# Substitutions in a minibinder against a DUF4145 domain-containing protein

The target is a DUF4145 domain-containing protein from Sutterella.

Target sequence: MKYDEPTFEKSSFTCPHCGVKAEMYWTQARARWGVTIGPPHADFFPRETIAVAQCRDCDNLSVWIDKKMVYPTRHGIEPHDDMPEDAKALFLEAQDVLGASPRSSCALLRLSLELLVERLGGTGNNLYERIESLKLPPDLAEVFKACRLIGNQAAHPGVIQFDSSQGAELANTLSGFINLIVAFLISPQIQASRILSALKKS

Starting binder sequence: SPIVDQLKRIFKKIYPRAEKNLKGHPDAQKKLLDLIDEFNRKADNGEKIPDELVLKIFTLIFRNRKFLGPKLEEPIQQLEAFAN

Folding the sequences together gives this model.
Amino acid sequence: MKYDEPTFEKSSFTCPHCGVKAEMYWTQARARWGVTIGPPHADFFPRETIAVAQCRDCDNLSVWIDKKMVYPTRHGIEPHDDMPEDAKALFLEAQDVLGASPRSSCALLRLSLELLVERLGGTGNNLYERIESLKLPPDLAEVFKACRLIGNQAAHPGVIQFDSSQGAELANTLSGFINLIVAFLISPQIQASRILSALKKS
Amino acid sequence: SPIVDQLKRIFKKIYPRAEKNLKGHPDAQKKLLDLIDEFNRKADNGEKIPDELVLKIFTLIFRNRKFLGPKLEEPIQQLEAFAN
Repeated sequence: MKYDEPTFEKSSFTCPHCGVKAEMYWTQARARWGVTIGPPHADFFPRETIAVAQCRDCDNLSVWIDKKMVYPTRHGIEPHDDMPEDAKALFLEAQDVLGASPRSSCALLRLSLELLVERLGGTGNNLYERIESLKLPPDLAEVFKACRLIGNQAAHPGVIQFDSSQGAELANTLSGFINLIVAFLISPQIQASRILSALKKS
Repeated sequence: SPIVDQLKRIFKKIYPRAEKNLKGHPDAQKKLLDLIDEFNRKADNGEKIPDELVLKIFTLIFRNRKFLGPKLEEPIQQLEAFAN
């Protein structure tokens, strides 16, 4: 399923509430100064655009201030169902902060990936070497290469840079890579264990 | 053993498809076929079959299910339904 990043005034994108790529109804919201703050300043011109996008599929709203989504705070890729809980917590936090700080999101995703690689028995002096030790299938290896390219490859192999001007793109690519690791390397082990347990009970 | 007999039937269907369809993935092919060969040898000799061996075989089957063919989907789905 293709993720279409929510973008200010775009006519359709992946809804942050329901996950469907849906058409959006845009309207501009205005703040009215209330009596609890005092009378409106006569020459106040709000510099901020407050806008609301309503998803035509689920009817829920996203709120945008200065062209940036501020509600809901979570907009991103869902974790694979079989993601271990410690890695999942970091993965979900990374999605929650992505809009505010792509660099922080990438840092959390790196930590999530480190937990998964350790669980899979990765060895080496750095994350790059530990991932290489897993001998990933070609399809996963290509996604890992994409993460490194987007992260503006460092002079030393094994360093994943998070200071890229493409921080959101890196976060989305890392999220996809993490989900693929779970789907291809972890989920099959879980299914095998369930089968064996069921056979022993019968 | 009815469990061992059922596993033998499943692996007998998977073996020739792994030989044919995993030629492009020789490390996975060799590992899966070697493990099934070990399972069959133990089963034929009446030896106890370790749970670890069965887990390794099923793990590799599920990791490579897209290459093992759509006609294996029914036995795999039946195993998944049984496990759930």

All structures and binding outcomes here are computed predictions, not measurements.

## L55A

The starting design is the first incumbent, or best design so far. Its L55, on helix 3, rests against target A192, S193 and L196. Does L55A improve complementarity with the target?

No, predicted binding worsens greatly, and the variant has no reliable placement on the target. Alanine is probably too short to cover the surface that leucine buries.

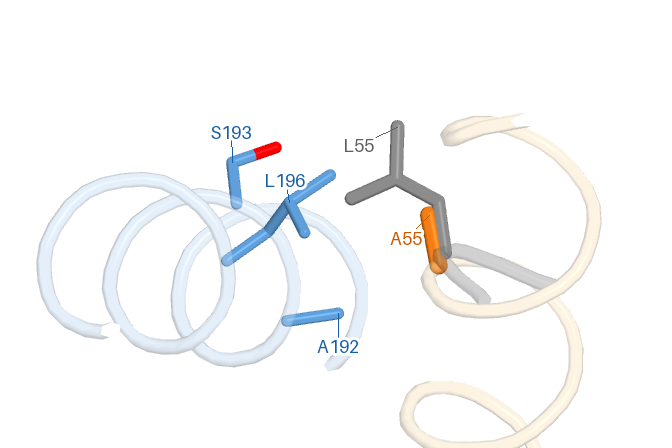
L55A overlaid on the earlier pose, with the old side chain gray, the new one orange, and target A192, S193 and L196 blue. These views use one predicted model apiece and draw its polar contacts as dashes; the text goes by what most predictions agree on, which may be fewer bonds.

## R63P

Binder R63, on helix 3, touches target L185 and P188 and hydrogen-bonds to the L185 backbone. True or false: the R63P variant would outperform the incumbent.

False, it is predicted to underperform badly, with no dependable bound structure. Proline cannot donate that hydrogen bond and may also distort the helix.

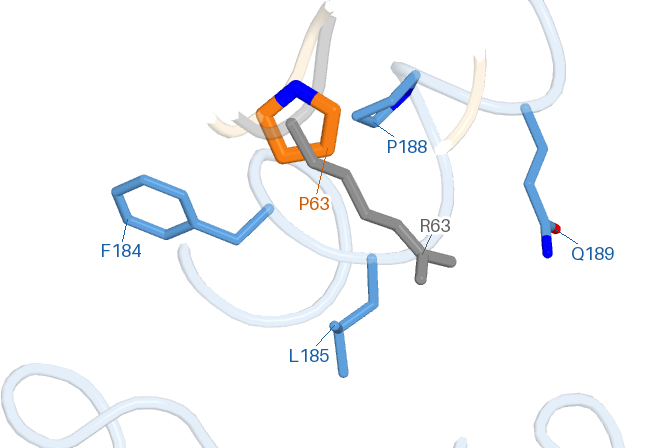
R63P overlaid on the earlier pose, beside target F184, L185, P188 and Q189.

## R63N

R63N replaces the same arginine, which meets target L185 and P188, with a short polar residue. How would you describe its impact on binding?

Strongly negative, according to the prediction, which finds no clear binding position. Asparagine can donate hydrogen bonds, but probably lacks the reach to do so here.

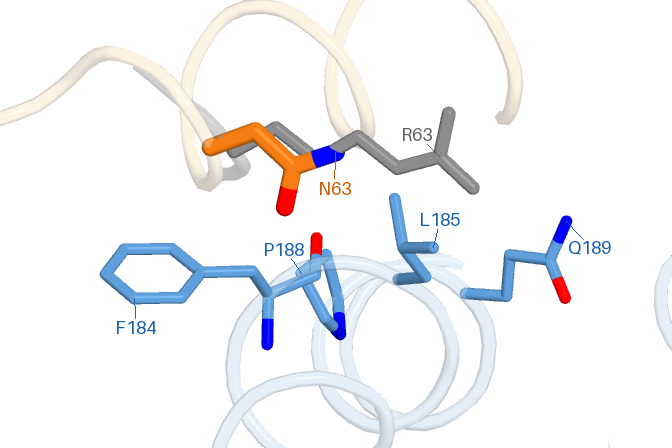
R63N overlaid on the earlier pose, near target F184, L185, P188 and Q189.

## N64Y

Binder N64, on helix 3, makes no consistent contact with the target. Does the N64Y variant lose affinity?

No, it gains a great deal of predicted affinity and becomes the incumbent. Y64 lies against target F184, and binder R63 now also touches F184 and hydrogen-bonds to its backbone. The new ring likely buries hydrophobic surface while helping to seat its neighbor.

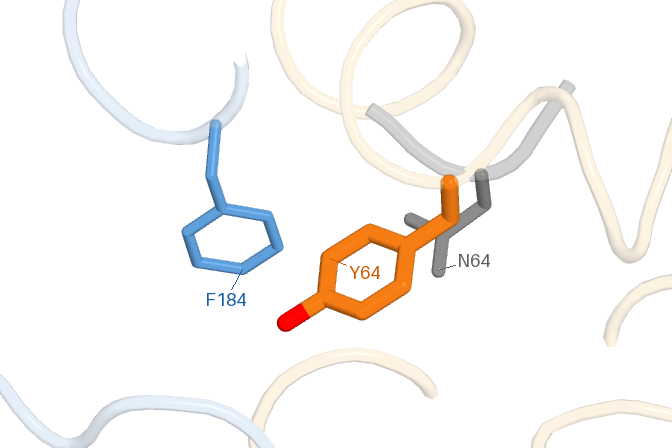
N64Y beside target F184.

## D51Y

Binder D51, on helix 3, contacts target L196 and forms a salt bridge with target K200. Does D51Y make the binder less effective?

Yes, it is predicted to be far less effective, and no trustworthy complex emerges. The likely cost is the charge pair, although tyrosine's bulk may contribute.

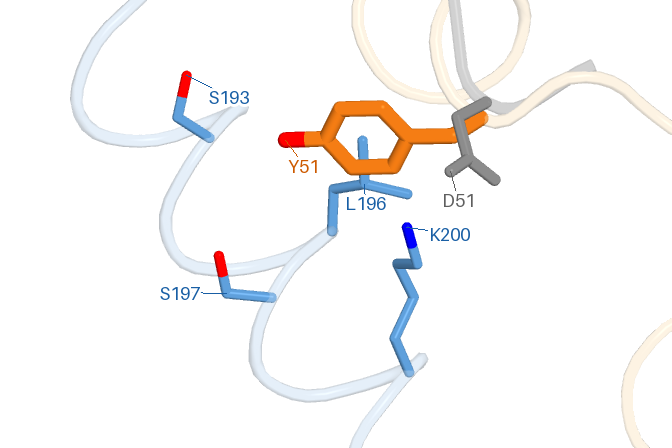
D51Y overlaid on the earlier pose, with target S193, L196, S197 and K200.

## I3V

Binder I3, on helix 1, leans on target L199. Does I3V improve complementarity at the interface?

No, predicted binding is essentially unchanged, so I3 stays. The smaller valine only grazes L199, which suggests that this contact contributes little.

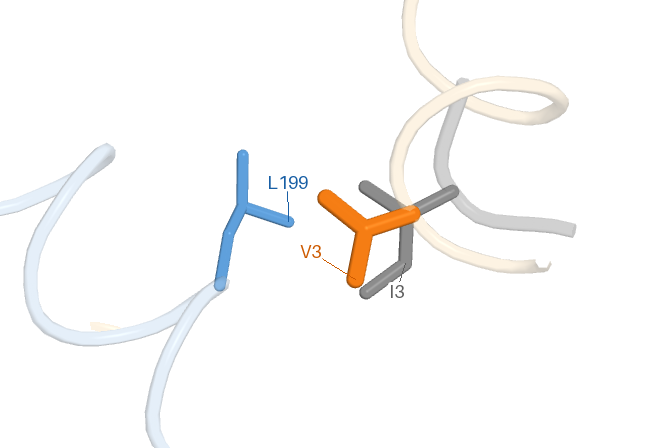
I3V beside target L199.

## L55A and K71G

Binder L55 still covers target A192, S193 and L196, while binder K71, on helix 4, has no regular target partner. True or false: a variant with both L55A and K71G would outperform the incumbent.

False, it is expected to underperform. A55 just brushes A192, and G71 makes no lasting contact. Lost packing fits both L55A results. The milder penalty here might reflect support from binder Y64, but the effect of K71G cannot be separated out.

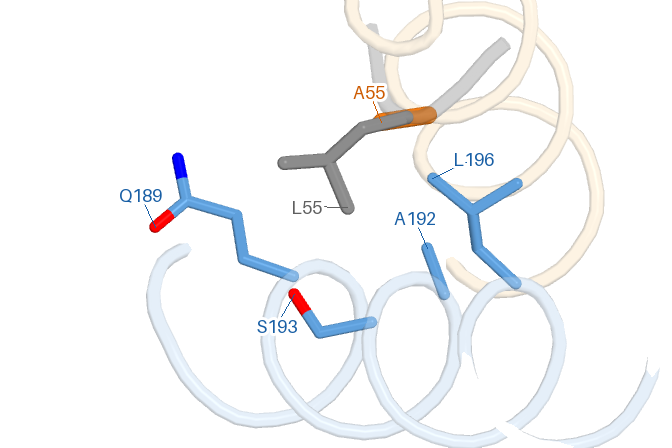
L55A among target Q189, A192, S193 and L196.

## L7D

Binder L7, on helix 1, makes only a glancing contact with target L199 in the incumbent. How would you describe the impact of L7D on binding?

Strongly negative, most likely, as the prediction yields no convincing bound arrangement. So light a contact does not explain the loss. A charge here may disturb packing between the binder's own helices.

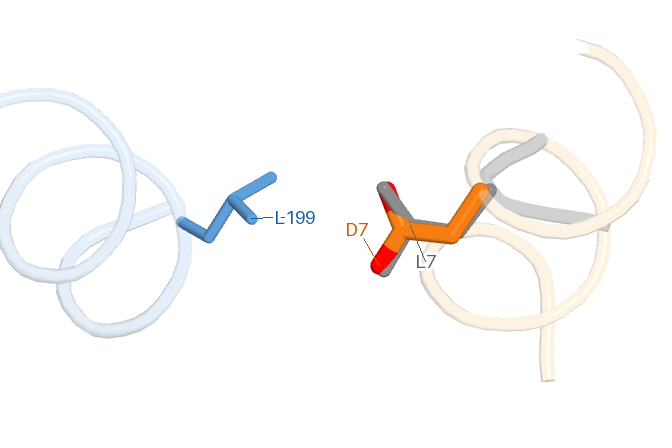
L7D overlaid on the earlier pose, near target L199.

## V54L and F67Y

On binder helix 3, V54 touches target L196, while F67 has no stable target contact. Does the variant carrying V54L and F67Y lose affinity?

No, it gains predicted affinity, and both substitutions pass into the incumbent. L54 keeps the L196 contact, and Y67 lightly touches target D139. Leucine may fit more snugly, and the tyrosine hydroxyl may suit the nearby carboxylate, but neither substitution can be credited alone.

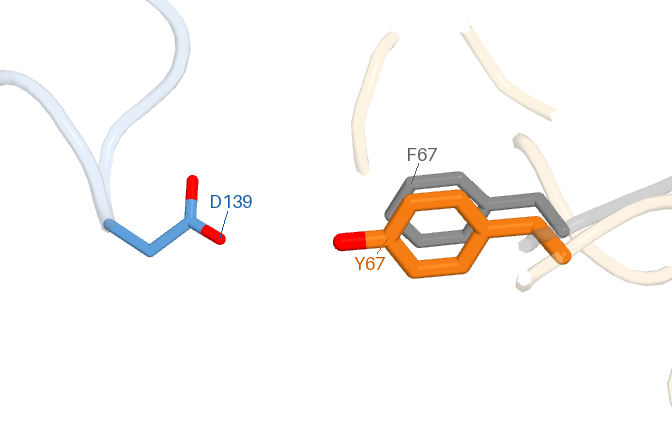
F67Y beside target D139.

## D51M

Binder D51 still sits against target L196 and pairs with target K200. Does D51M render the binder less effective?

Yes, far less effective in the prediction, with no settled position on the target. Flexible methionine fares as poorly as bulky tyrosine, pointing to the missing negative charge as the shared cause.

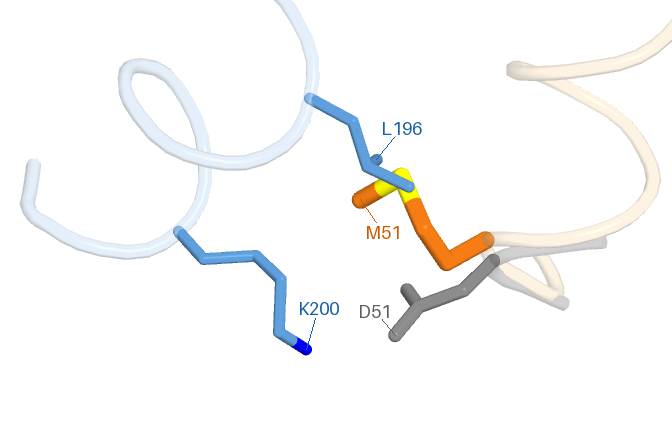
D51M overlaid on the earlier pose, with target L196 and K200.

## R63P and L79I

Binder R63 now hydrogen-bonds to the backbone of target F184 and L185 and touches target P188. Binder L79, on helix 4, meets target I195. Do R63P and L79I together improve complementarity?

No, modelled binding worsens sharply, and the bound geometry is uncertain. R63P is the likelier culprit, given its earlier result alone, while the effect of L79I remains unknown.

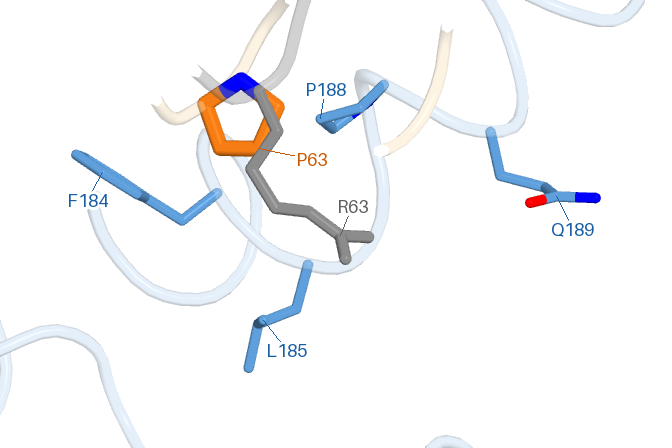
R63P with target F184, L185, P188 and Q189.

## A83F

Binder A83, near the end of helix 4, lies against target I195. True or false: the A83F variant would outperform the incumbent.

False, it would underperform, according to the prediction. F83 reaches target L199, but binder F82 loses that same partner and binder L79 loses I195. The large ring seems to displace its neighbors from the target.

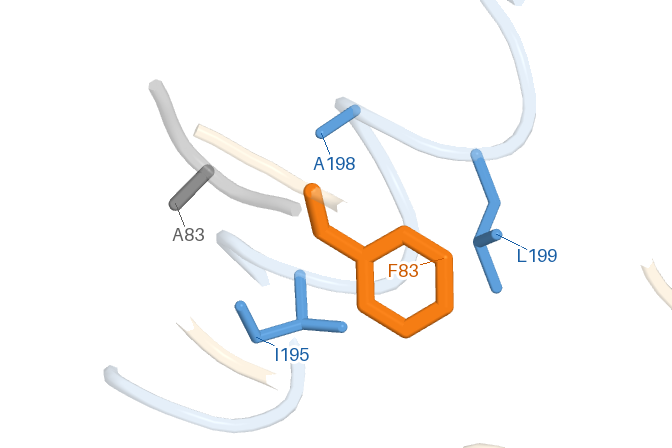
A83F near target I195, A198 and L199.

## R63P alongside L54, Y64 and Y67

Here R63P is the only change to the incumbent, removing the arginine that contacts target F184, L185 and P188. How would you describe its impact on binding?

Strongly negative, by the computed result. P63 still touches F184 and P188, but both backbone hydrogen bonds vanish. Binder L55 also loses target S193, binder F62 loses target A192, and binder K66 loses its salt bridge to target D139. Such widespread losses suggest that proline bends or shifts helix 3.

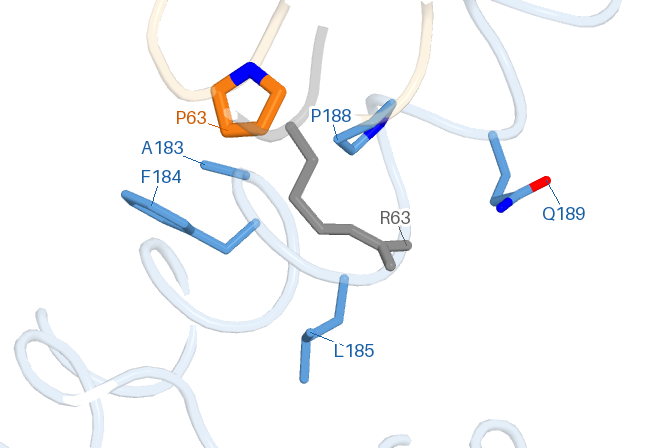
R63P among target A183, F184, L185, P188 and Q189.

## R63Y and Y64R

R63Y and Y64R swap two binder neighbors: the arginine bonded to the backbone of target F184 and L185, and the tyrosine resting on F184. Does this variant lose affinity?

Yes, much of the predicted affinity is lost. Y63 touches target F184, L185 and P188 without the hydrogen bonds, and R64 finds no steady partner. Each side chain apparently needs its own position, though the two costs cannot be told apart.

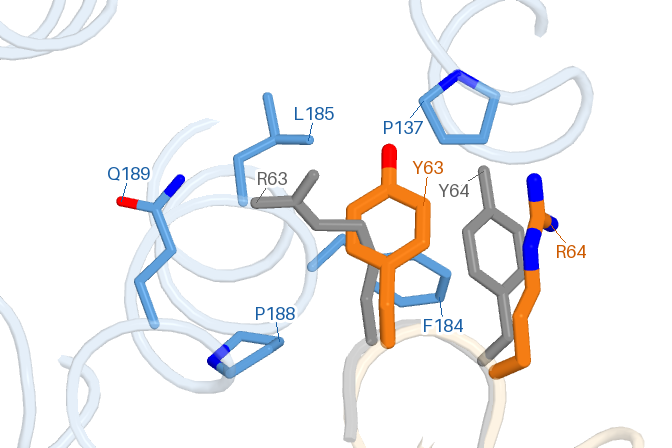
R63Y and Y64R with target P137, F184, L185, P188 and Q189.

## F62L

Binder F62, on helix 3, nestles among target P188, Q191, A192 and I195. Does F62L make the binder less effective?

No, it is predicted to be about equally effective, and the incumbent keeps F62. Leucine retains all those contacts except I195, so a sizeable hydrophobic side chain seems sufficient, even without a ring.

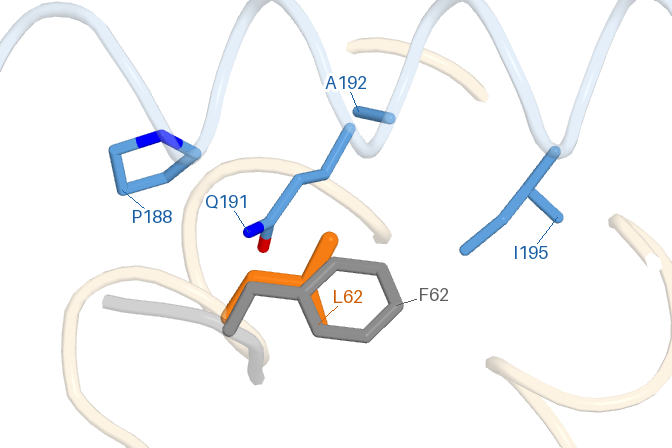
F62L among target P188, Q191, A192 and I195.

## H25M

Binder H25, in a loop, touches target P137. Does H25M improve complementarity with the target?

Yes, predicted binding improves, and this variant becomes the incumbent. M25 spans target P137 and P138, although binder L79 loses contact with target I195. A flexible, nonpolar side chain probably suits the two proline rings better than histidine does.

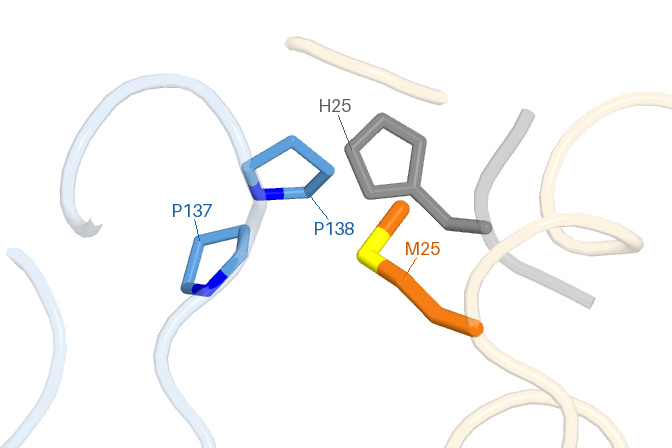
H25M beside target P137 and P138.

## F82W

Binder F82, on helix 4, covers target I195 and L199. True or false: the F82W variant would outperform the incumbent.

False, it is predicted to underperform. W82 touches the same two residues, so the contacts do not explain the decline. The larger ring may simply fit less comfortably.

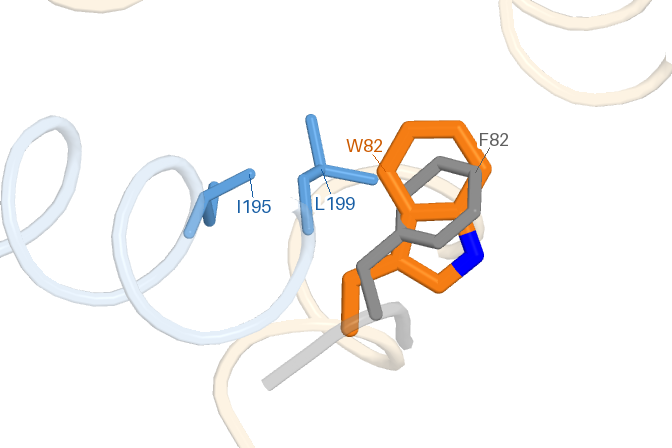
F82W beside target I195 and L199.

## Y67I

In the incumbent, binder Y67 now lies against target P137 and D139 and hydrogen-bonds to D139. How would you describe the impact of Y67I on binding?

Strongly negative, the prediction indicates. I67 holds no consistent target contact, probably because it has neither the ring's reach nor a hydroxyl to offer the carboxylate.

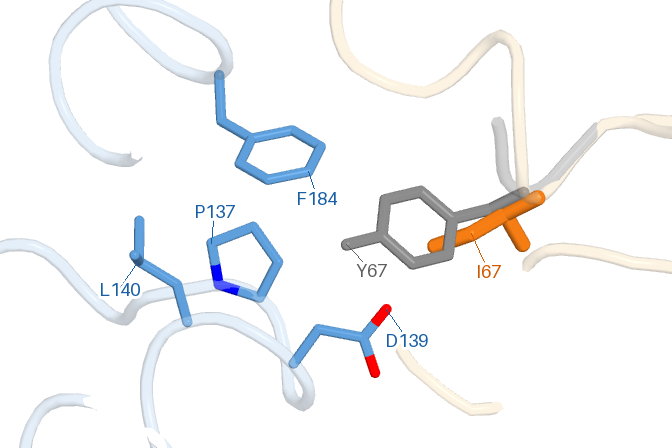
Y67I near target P137, D139, L140 and F184.

## The final design and what the target wants

The best design carries H25M, V54L, N64Y and F67Y, and is predicted to bind far better than the start, with a confidently modelled interface.

Final binder sequence: SPIVDQLKRIFKKIYPRAEKNLKGMPDAQKKLLDLIDEFNRKADNGEKIPDELLLKIFTLIFRYRKYLGPKLEEPIQQLEAFAN

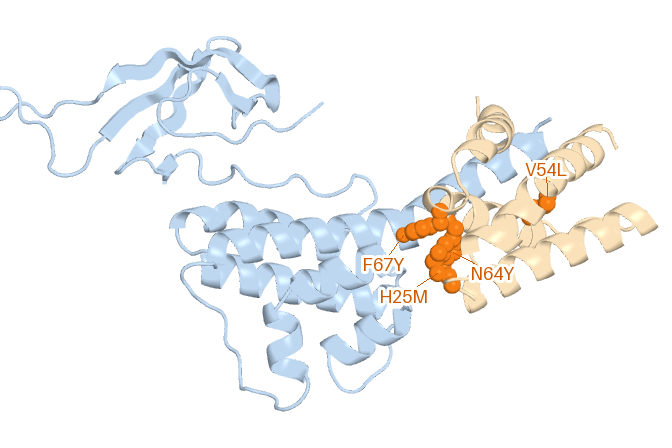
The whole final complex, with the target pale blue, the binder pale orange and side chains that differ from the start as orange spheres.

The predictions favor an interface carried by binder helix 3, with sizeable hydrophobic side chains at its center. Binder L54, L55, F58 and F62 cover the target's helical surface from P188 to L199. Position 55 prefers leucine to alanine, while position 62 accepts leucine or phenylalanine.

Around that center, they favor matched polar partners: an acid at binder position 51 for target K200, arginine at 63 for the backbone of target F184 and L185, and tyrosine at 67 for target D139, which also pairs with binder K66. Tyrosine at 64 and methionine at 25 extend the packing onto target F184 and target P137 and P138, respectively.

They disfavor removing the binder's charge at 51, introducing aspartate at 7, placing proline or asparagine at 63, swapping residues 63 and 64, or using isoleucine at 67. Extra bulk on helix 4, as tryptophan at 82 or phenylalanine at 83, also weakens predicted binding.